# Shaping a minibinder against a Chloroflexota ferredoxin

A lone phenylalanine was the only aromatic residue in the binding site of this target, a ferredoxin from Chloroflexota. It shared a helical surface with methionines, leucines, glutamines and a few charged side chains.

Target sequence: MQRTTTTQKTLQQCIQECHECHASCLQTLQYCIQQGGKHVELDHIRLMQDCSQMCQMCEDFMLRQSPLYAALCTLCAQICLRCAESCEKVDPNDAQMKACAEHCHRCAQTCQQMSQGRA

Starting binder, 91 residues: MKSDSNSSDNRQLVLILIRQFGFEGVIALLKDLLEEAAEEYGSEPAKEQIEKLEELESSSESEESEAAVSALVQAFDSYLNIESIEKKKKS

Co-folded model of the target and the binder:
């Protein structure tokens, strides 16, 4: 039987969201550096970097089927939520910041699903 | 075994996290997570770990001493256990 289980489908979704969030955070980080001002506040920049790194780690661990991925996803979900909020705080009307926040929210949702463990 | 007694795995992950986020970064993250758990669930284990992390934060000890790392691992283990228990109650 070669049926994809719900857990495997959710895992693939989380991998994809982590991949996209990682890329979005790096692209948005470069954008923020180009904008200057409130976009380069230290706490915001650090959070963008941390979120990008956490998402990359989660993608890698899930692709390798590391037994650590569920615990890592628990942390990733929290960091992604904080990153989304930070992007919205910097400029909620900026299209680049809104797009990054949306990626971070989706990544947080799928990471939270993976962190819950499924029978 | 259902219990995640793989404390060496969690220690390995904590060491990886320290390299990526820095010692104080990991403390801040774990405190935020435990504070949320303490508020949402009324978790006494979360409150105990927050106090230990605050003591560690105010300490002048080496950031990467075995005692400091062990405290982070205990906080991380406690958080994962709290989440596992509380998520079963919600579902």
């Amino acid at each position: 039987m070669q049926r994809t289980t719900t857990t495997q489908k959710t895992l693939q979704q989380c991998i994809q969201e982590c991949h996209e969030c990682h890329a979005s955070c790096l692209q948005t980080l470069q954008y923020c550096i180009q904008q200057g001002g409130k976009h380069v506040e230290l706490d915001h920049i650090r959070l963008m970097q941390d979120c990008s790194q956490m998402c990359q780690m989660c993608e890698d661990f899930m692709l390798r089927q590391s037994p650590l991925y569920a615990a890592l996803c628990t942390l990733c979900a929290q960091i992604c939520l904080r990153c989304a909020e930070s992007c919205e705080k910097v400029d909620p009307n900026d299209a680049q910041m809104k797009a990054c926040a949306e990626h971070c929210h989706r990544c947080a949702q799928t990471c939270q699903q993976m962190s819950q463990g499924r029978a | 075994m259902k219990s995640d007694s793989n404390s060496s795995d969690n220690r390995q992950l904590v060491l990886i996290l320290i390299r990526q986020f820095g010692f104080e970064g990991v403390i801040a993250l774990l405190k935020d997570l435990l504070e949320e758990a303490a508020e949402e669930y009324g978790s006494e284990p979360a409150k105990e770990q927050i106090e230990k992390l605050e003591e560690l934060e105010s300490s002048s000890e080496s950031e990467e001493s075995e005692a400091a790392v062990s405290a982070l691992v205990q906080a991380f283990d406690s958080y994962l256990n709290i989440e596992s228990i509380e998520k079963k109650k919600k579902s």

All structures and effects described here were computed, not measured, with each outcome drawn from a comparison of predicted interfaces.

The starting binder met the target through helices 1, 2 and 4. Helix 1 lay against that phenylalanine, F61, and against target M54, M57 and several leucines. Helix 2 reached target Q78, I79 and R82, while helix 4 covered target A71, T74 and L75. Each candidate was made from the best design so far, called the parent, and compared with it.

## Candidate 1: L13F + I16L

Both mutations fell in binder helix 1, where L13 touched target A71 and L72, and I16 rested against target F61. The pair was predicted to be strongly deleterious. The model could no longer place the binder with confidence. Crowding by the new ring was plausible, but this candidate could not separate the mutations.

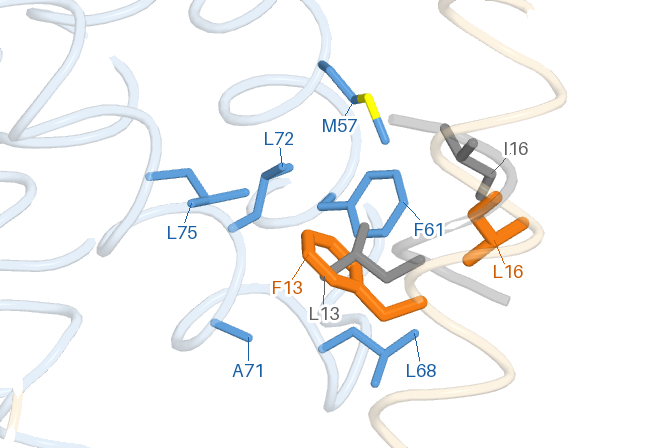
Binder L13F + I16L near target F61, A71 and L72, with old side chains in gray, new ones in orange and target residues in blue. Here and below, any dashes link polar atoms that lie close in one sampled model; the text counts only contacts that most of the models share.

## Candidate 2: L33Y + L80E

Binder L33, in helix 2, contacted target Q78, and binder L80, in helix 4, contacted target A71 and T74. By the model, the candidate was less likely to bind. No reliable complex emerged. Burying a charge at position 80 or fitting a larger side chain at position 33 could each have been costly.

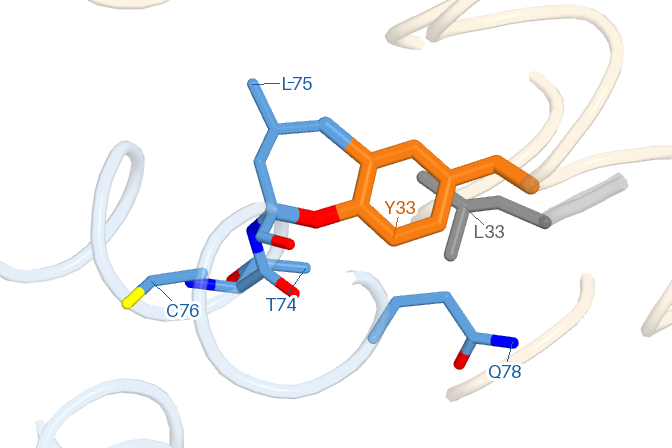
Binder L33Y beside target T74, L75 and Q78.

## Candidate 3: Q20R

In binder helix 1, Q20 leaned on target M57. Arginine here was predicted to be beneficial, and the candidate became the parent. R20 lay along target Q53 and M57 and hydrogen-bonded to Q56 and the backbone of Q53, while binder L17 gained contact with M57. Arginine probably suited this spot because its long stem could cover methionine while its tip reached polar partners.

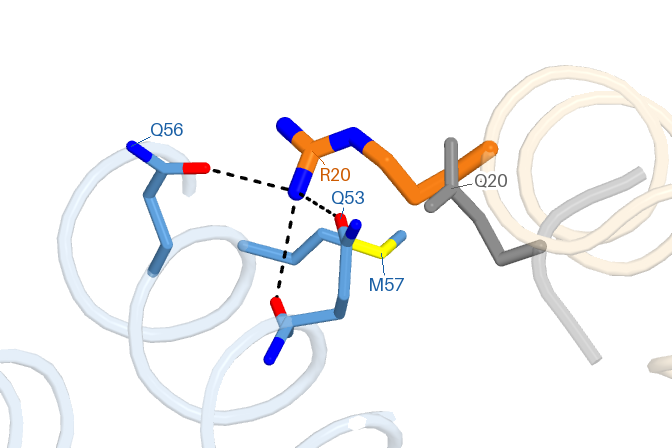
Binder Q20R with target Q53, Q56 and M57.

## Candidate 4: G25Q + D77F

Neither G25 in binder helix 2 nor D77 in helix 4 had a consistent partner on the target. The candidate came out behind in the prediction. Q25 touched target R46 and hydrogen-bonded to target D50, while F77 remained unengaged. These added contacts did not explain the loss.

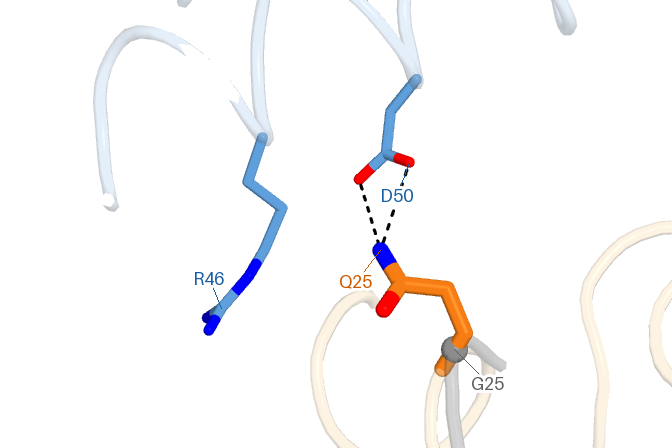
Binder G25Q beside target R46 and D50.

## Candidate 5: L13F

In the current parent, binder L13 sat among target F61, A71 and L72. Changing it to phenylalanine made the design far less likely to bind, by the model, and left its placement uncertain. This mutation could therefore have accounted for candidate 1 by itself. Both side chains were hydrophobic, so size or shape was the likely problem.

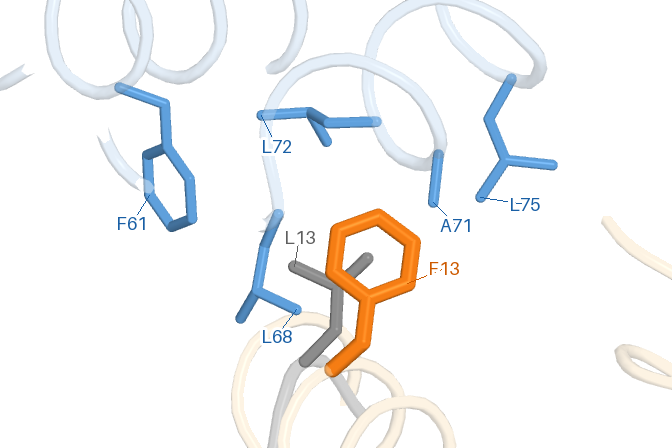
Binder L13F among target F61, L68, A71 and L72.

## Candidate 6: L17S

Binder L17, a turn further along helix 1, contacted target M57. Serine was predicted to be strongly deleterious. The model found no dependable arrangement of the two proteins, perhaps because a short, polar side chain left a hydrophobic patch uncovered.

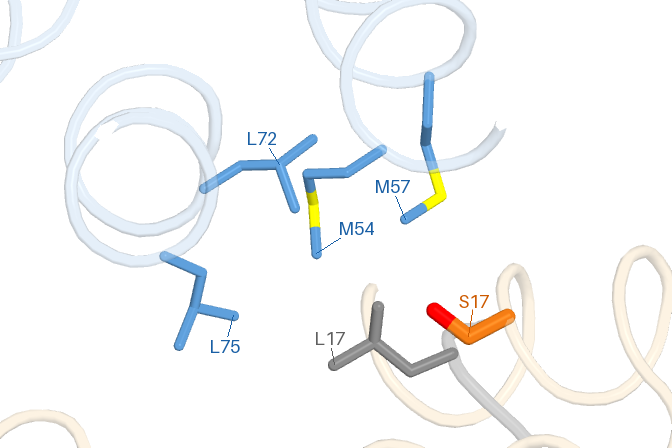
Binder L17S with target M54, M57, L72 and L75.

## Candidate 7: R20V

Valine replaced binder R20, which touched target M57 and hydrogen-bonded to target Q53 and Q56. In the prediction, this candidate came out behind. V20 still touched Q53 and M57, but its side chain could not form hydrogen bonds. That loss apparently outweighed gains elsewhere: a salt bridge from binder D32 to target R82, and contact between binder L33 and target Q78.

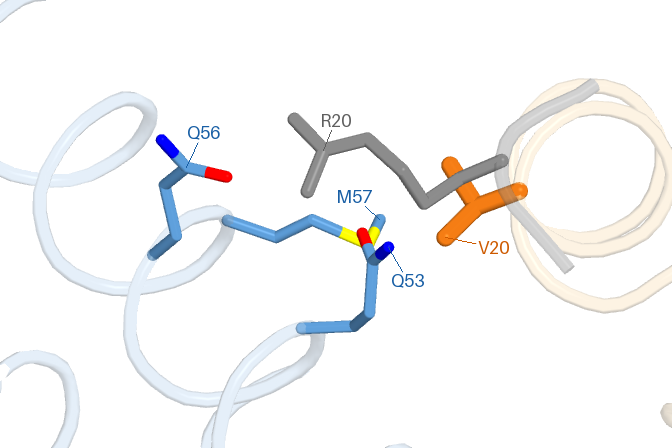
Binder R20V next to target Q53, Q56 and M57.

## Candidate 8: L17F + F21R

On binder helix 1, L17 met target M57, and F21 lay across target D50, Q53 and M54. Together the mutations were predicted to be deleterious. F17 reached target M54, M57, L72 and L75, and R21 formed a salt bridge with target D50. However, binder R20 lost its hydrogen bond to target Q56, and binder L29 and Y79 parted from target I79 and L75, respectively. The local gains seemed to come at the expense of the wider fit.

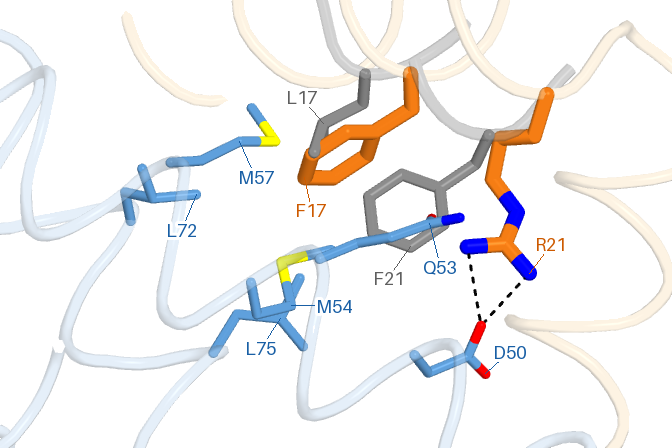
Binder L17F + F21R with target D50, M54, M57, L72 and L75.

## Candidate 9: L17Y

Binder L17, the neighbor of target M57, was next changed to tyrosine. The design came out far behind in the prediction, with no trustworthy binding geometry. Since phenylalanine had allowed a defined complex in candidate 8, the added hydroxyl may have been hard to accommodate among nonpolar residues.

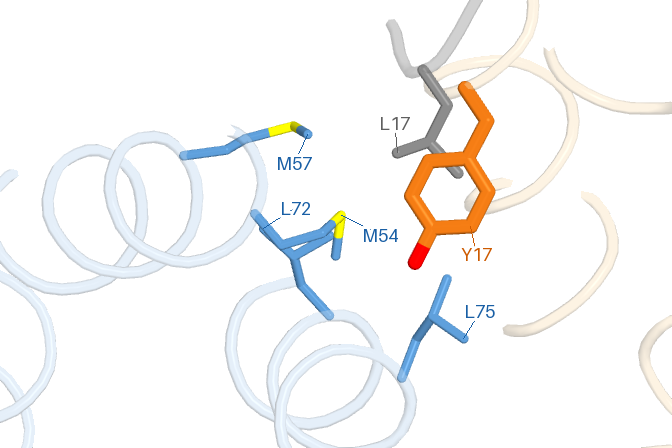
Binder L17Y near target M54, M57, L72 and L75.

## Candidate 10: L17T + D32E

Binder L17 touched target M57, while D32 in binder helix 2 made a salt bridge with target R46 and a backbone hydrogen bond to target R82. By the model, binding became far less likely, and the complex was poorly defined. Threonine fitted the pattern of hydroxyl groups faring badly at position 17, although the longer acid at position 32 could have contributed.

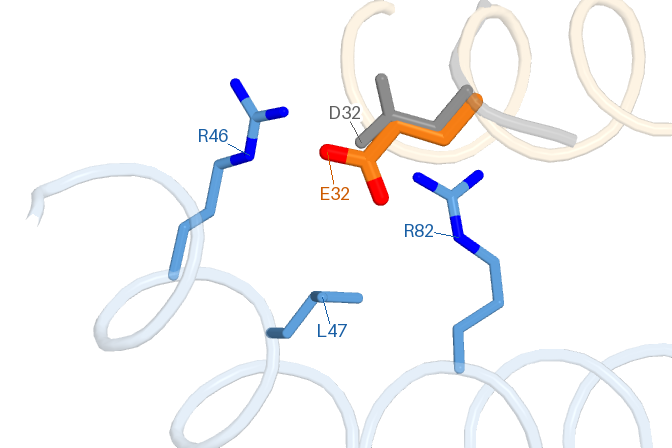
Binder D32E laid onto the parent's pose, near target R46, L47 and R82.

## Candidate 11: D9N + L29G

D9, early in binder helix 1, touched target L68, and L29 in helix 2 rested on target I79. The combination was predicted to be deleterious. N9 kept its partner but G29 had none, even as binder F21 gained contact with target M57 and binder D32 paired with target R82. Glycine was the likelier cause, since it removed hydrophobic surface and generally destabilizes helices.

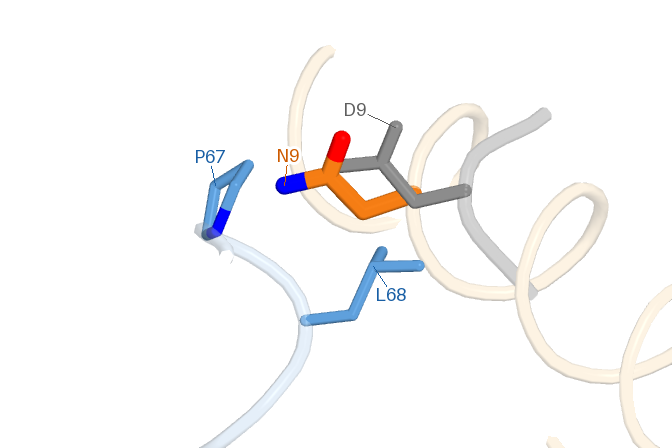
Binder D9N beside target P67 and L68.

## Candidate 12: F21W + D32N

Binder F21 covered target D50, Q53 and M54, and binder D32 engaged target R46 and R82. This candidate was less likely to bind, according to the model. W21 stayed against D50 and M54 and hydrogen-bonded to Q53, but N32 only grazed R82, and binder R20 lost its bond to target Q56. Either the missing charge or the larger ring might have been responsible.

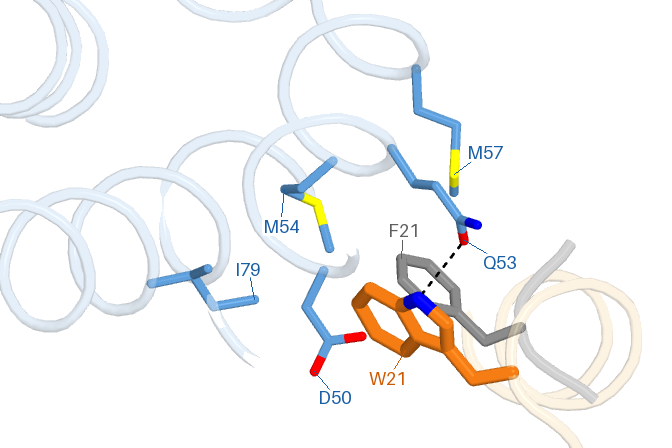
Binder F21W with target D50, Q53 and M54.

## Candidate 13: I16L + E36H

I16 in binder helix 1 contacted target F61, whereas E36 in helix 2 only brushed target R82. The pair came out ahead in the prediction, and both mutations joined Q20R in the new parent. L16 kept the contact with F61, and H36 settled against R82. Leucine's greater helix propensity or histidine's flat ring could have helped, but neither was tested alone.

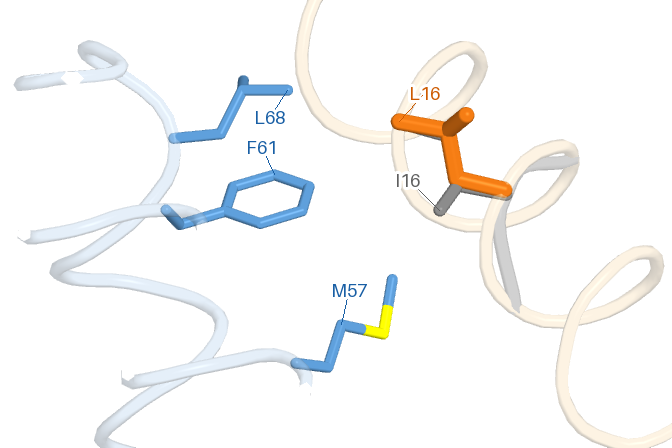
Binder I16L near target M57, F61 and L68.

## Candidate 14: L17M

Methionine replaced binder L17, which still touched target M57. The mutation was predicted to be beneficial and was carried forward. M17 spanned target M57 and L75. Binder R20 also exchanged its hydrogen bond to the backbone of target Q53 for a salt bridge with target D60. A flexible, unbranched hydrophobic chain probably fitted this patch better than leucine, without the bulk of a ring or the polarity of a hydroxyl.

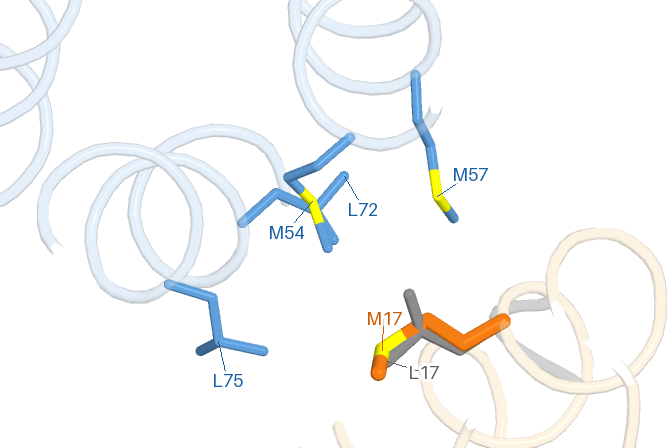
Binder L17M among target M54, M57, L72 and L75.

## Candidate 15: M17Y + F21H

Binder M17 lay against target M57 and L75, and binder F21 against target D50, Q53 and M54. Replacing both was predicted to be strongly deleterious. The model gave no convincing placement, echoing candidate 9. Tyrosine may have been enough to cause this, so the effect of histidine remained unknown.

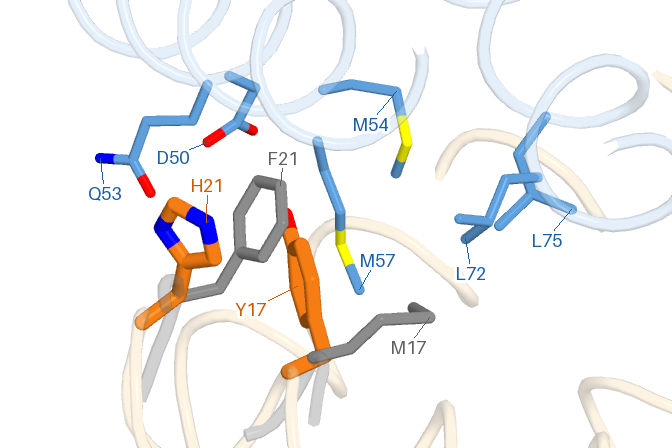
Binder M17Y + F21H laid onto the parent's pose, with target D50, Q53, M54, M57 and L75.

## Candidate 16: R19Q + G25Q

Binder R19 in helix 1 and G25 in helix 2 both lacked lasting contact with the target. With glutamine at each, the design came out behind in the prediction. Q19 found no partner, Q25 hydrogen-bonded to target D50, and binder F76 gained contact with target A71. The contacts offered no clear reason for the decline.

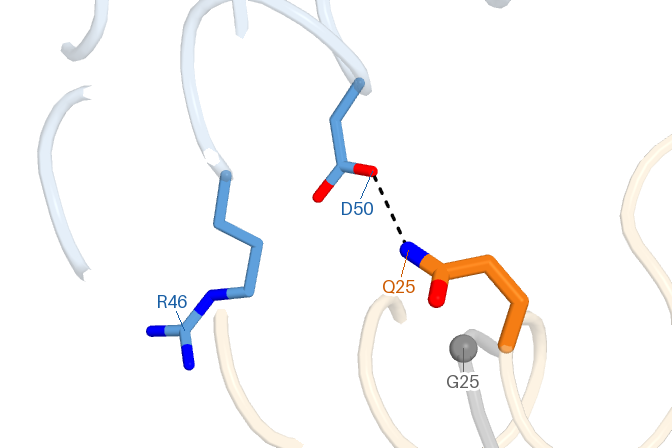
Binder G25Q with target R46 and D50.

## Candidate 17: G25Q

Binder G25, which had no regular target partner, was now mutated alone. The result was far less likely to bind, by the model. Q25 touched target R46 and hydrogen-bonded to target D50, but binder R20 lost its salt bridge with target D60. Every candidate carrying G25Q had fallen behind, suggesting that glycine allowed a close approach of the helices. Why the loss was milder alongside R19Q was unclear.

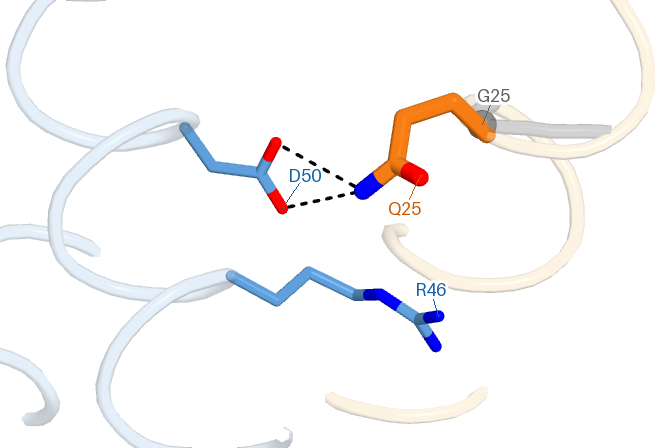
Binder G25Q near target R46 and D50.

## Candidate 18: S84F

S84 in binder helix 4 made no persistent contact with the target. Phenylalanine was predicted to be roughly neutral, and the parent was retained. F84 was also unengaged, which probably explained the indifference, although the salt bridge between binder D32 and target R82 disappeared.

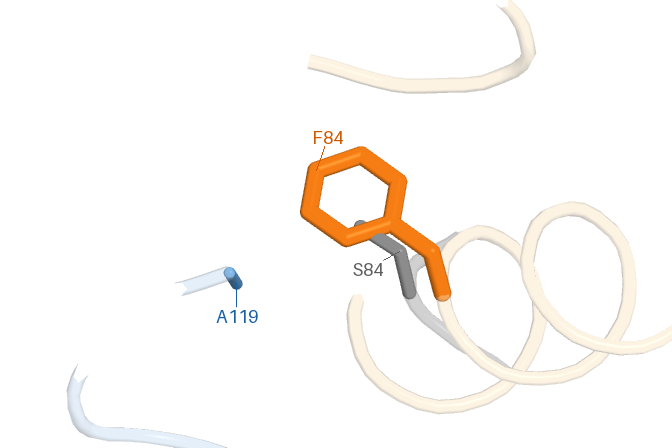
Binder S84F with target A119.

## Candidate 19: L80V

In binder helix 4, L80 covered target A71 and T74. Shortening it to valine was predicted to be deleterious. V80 touched only T74, while binder F76 picked up A71. Valine's shorter reach or lower helix propensity may have accounted for the loss.

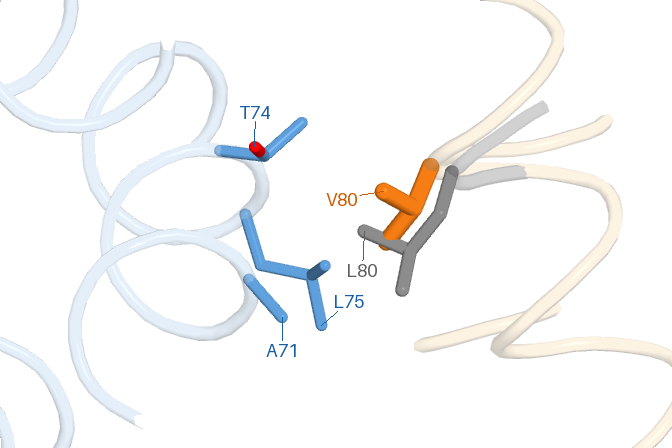
Binder L80V beside target A71, T74 and L75.

## The final design: I16L + L17M + Q20R + E36H

Candidate 14 was the best overall. It came out far ahead of the starting binder in the prediction, with a confidently modelled interface in which binder H36 now hydrogen-bonded to target Q78.

Final sequence: MKSDSNSSDNRQLVLLMIRRFGFEGVIALLKDLLEHAAEEYGSEPAKEQIEKLEELESSSESEESEAAVSALVQAFDSYLNIESIEKKKKS

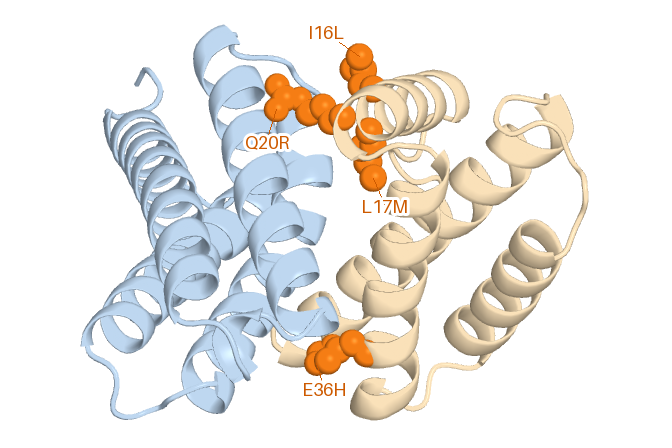
The final complex, with the target in pale blue, the binder in pale orange and the side chains changed from the start as orange spheres.

## What this target wanted from a binder

The predictions favored a hydrophobic stripe along binder helix 1: leucine at 13 against target F61, L68 and L72, an aliphatic residue at 16 against F61, methionine at 17 between M57 and L75, and phenylalanine at 21 over M54. Binder leucines 29, 33 and 80 extended the interface to target I79, L75, A71 and T74, although positions 21, 29 and 33 were only ever changed alongside others.

Around this core, the model favored arginine at binder position 20, within reach of target Q56 and D60. The best design also had aspartate at 32 facing target R82 and histidine at 36 near target Q78, with neither contribution isolated.

The predictions argued against phenylalanine at binder position 13, hydroxyl-bearing residues at 17, valine at 20 or 80, and glutamine in place of glycine at 25. Overall, they favored side chains that fitted the available space and preserved neighboring interactions over those that simply added a contact.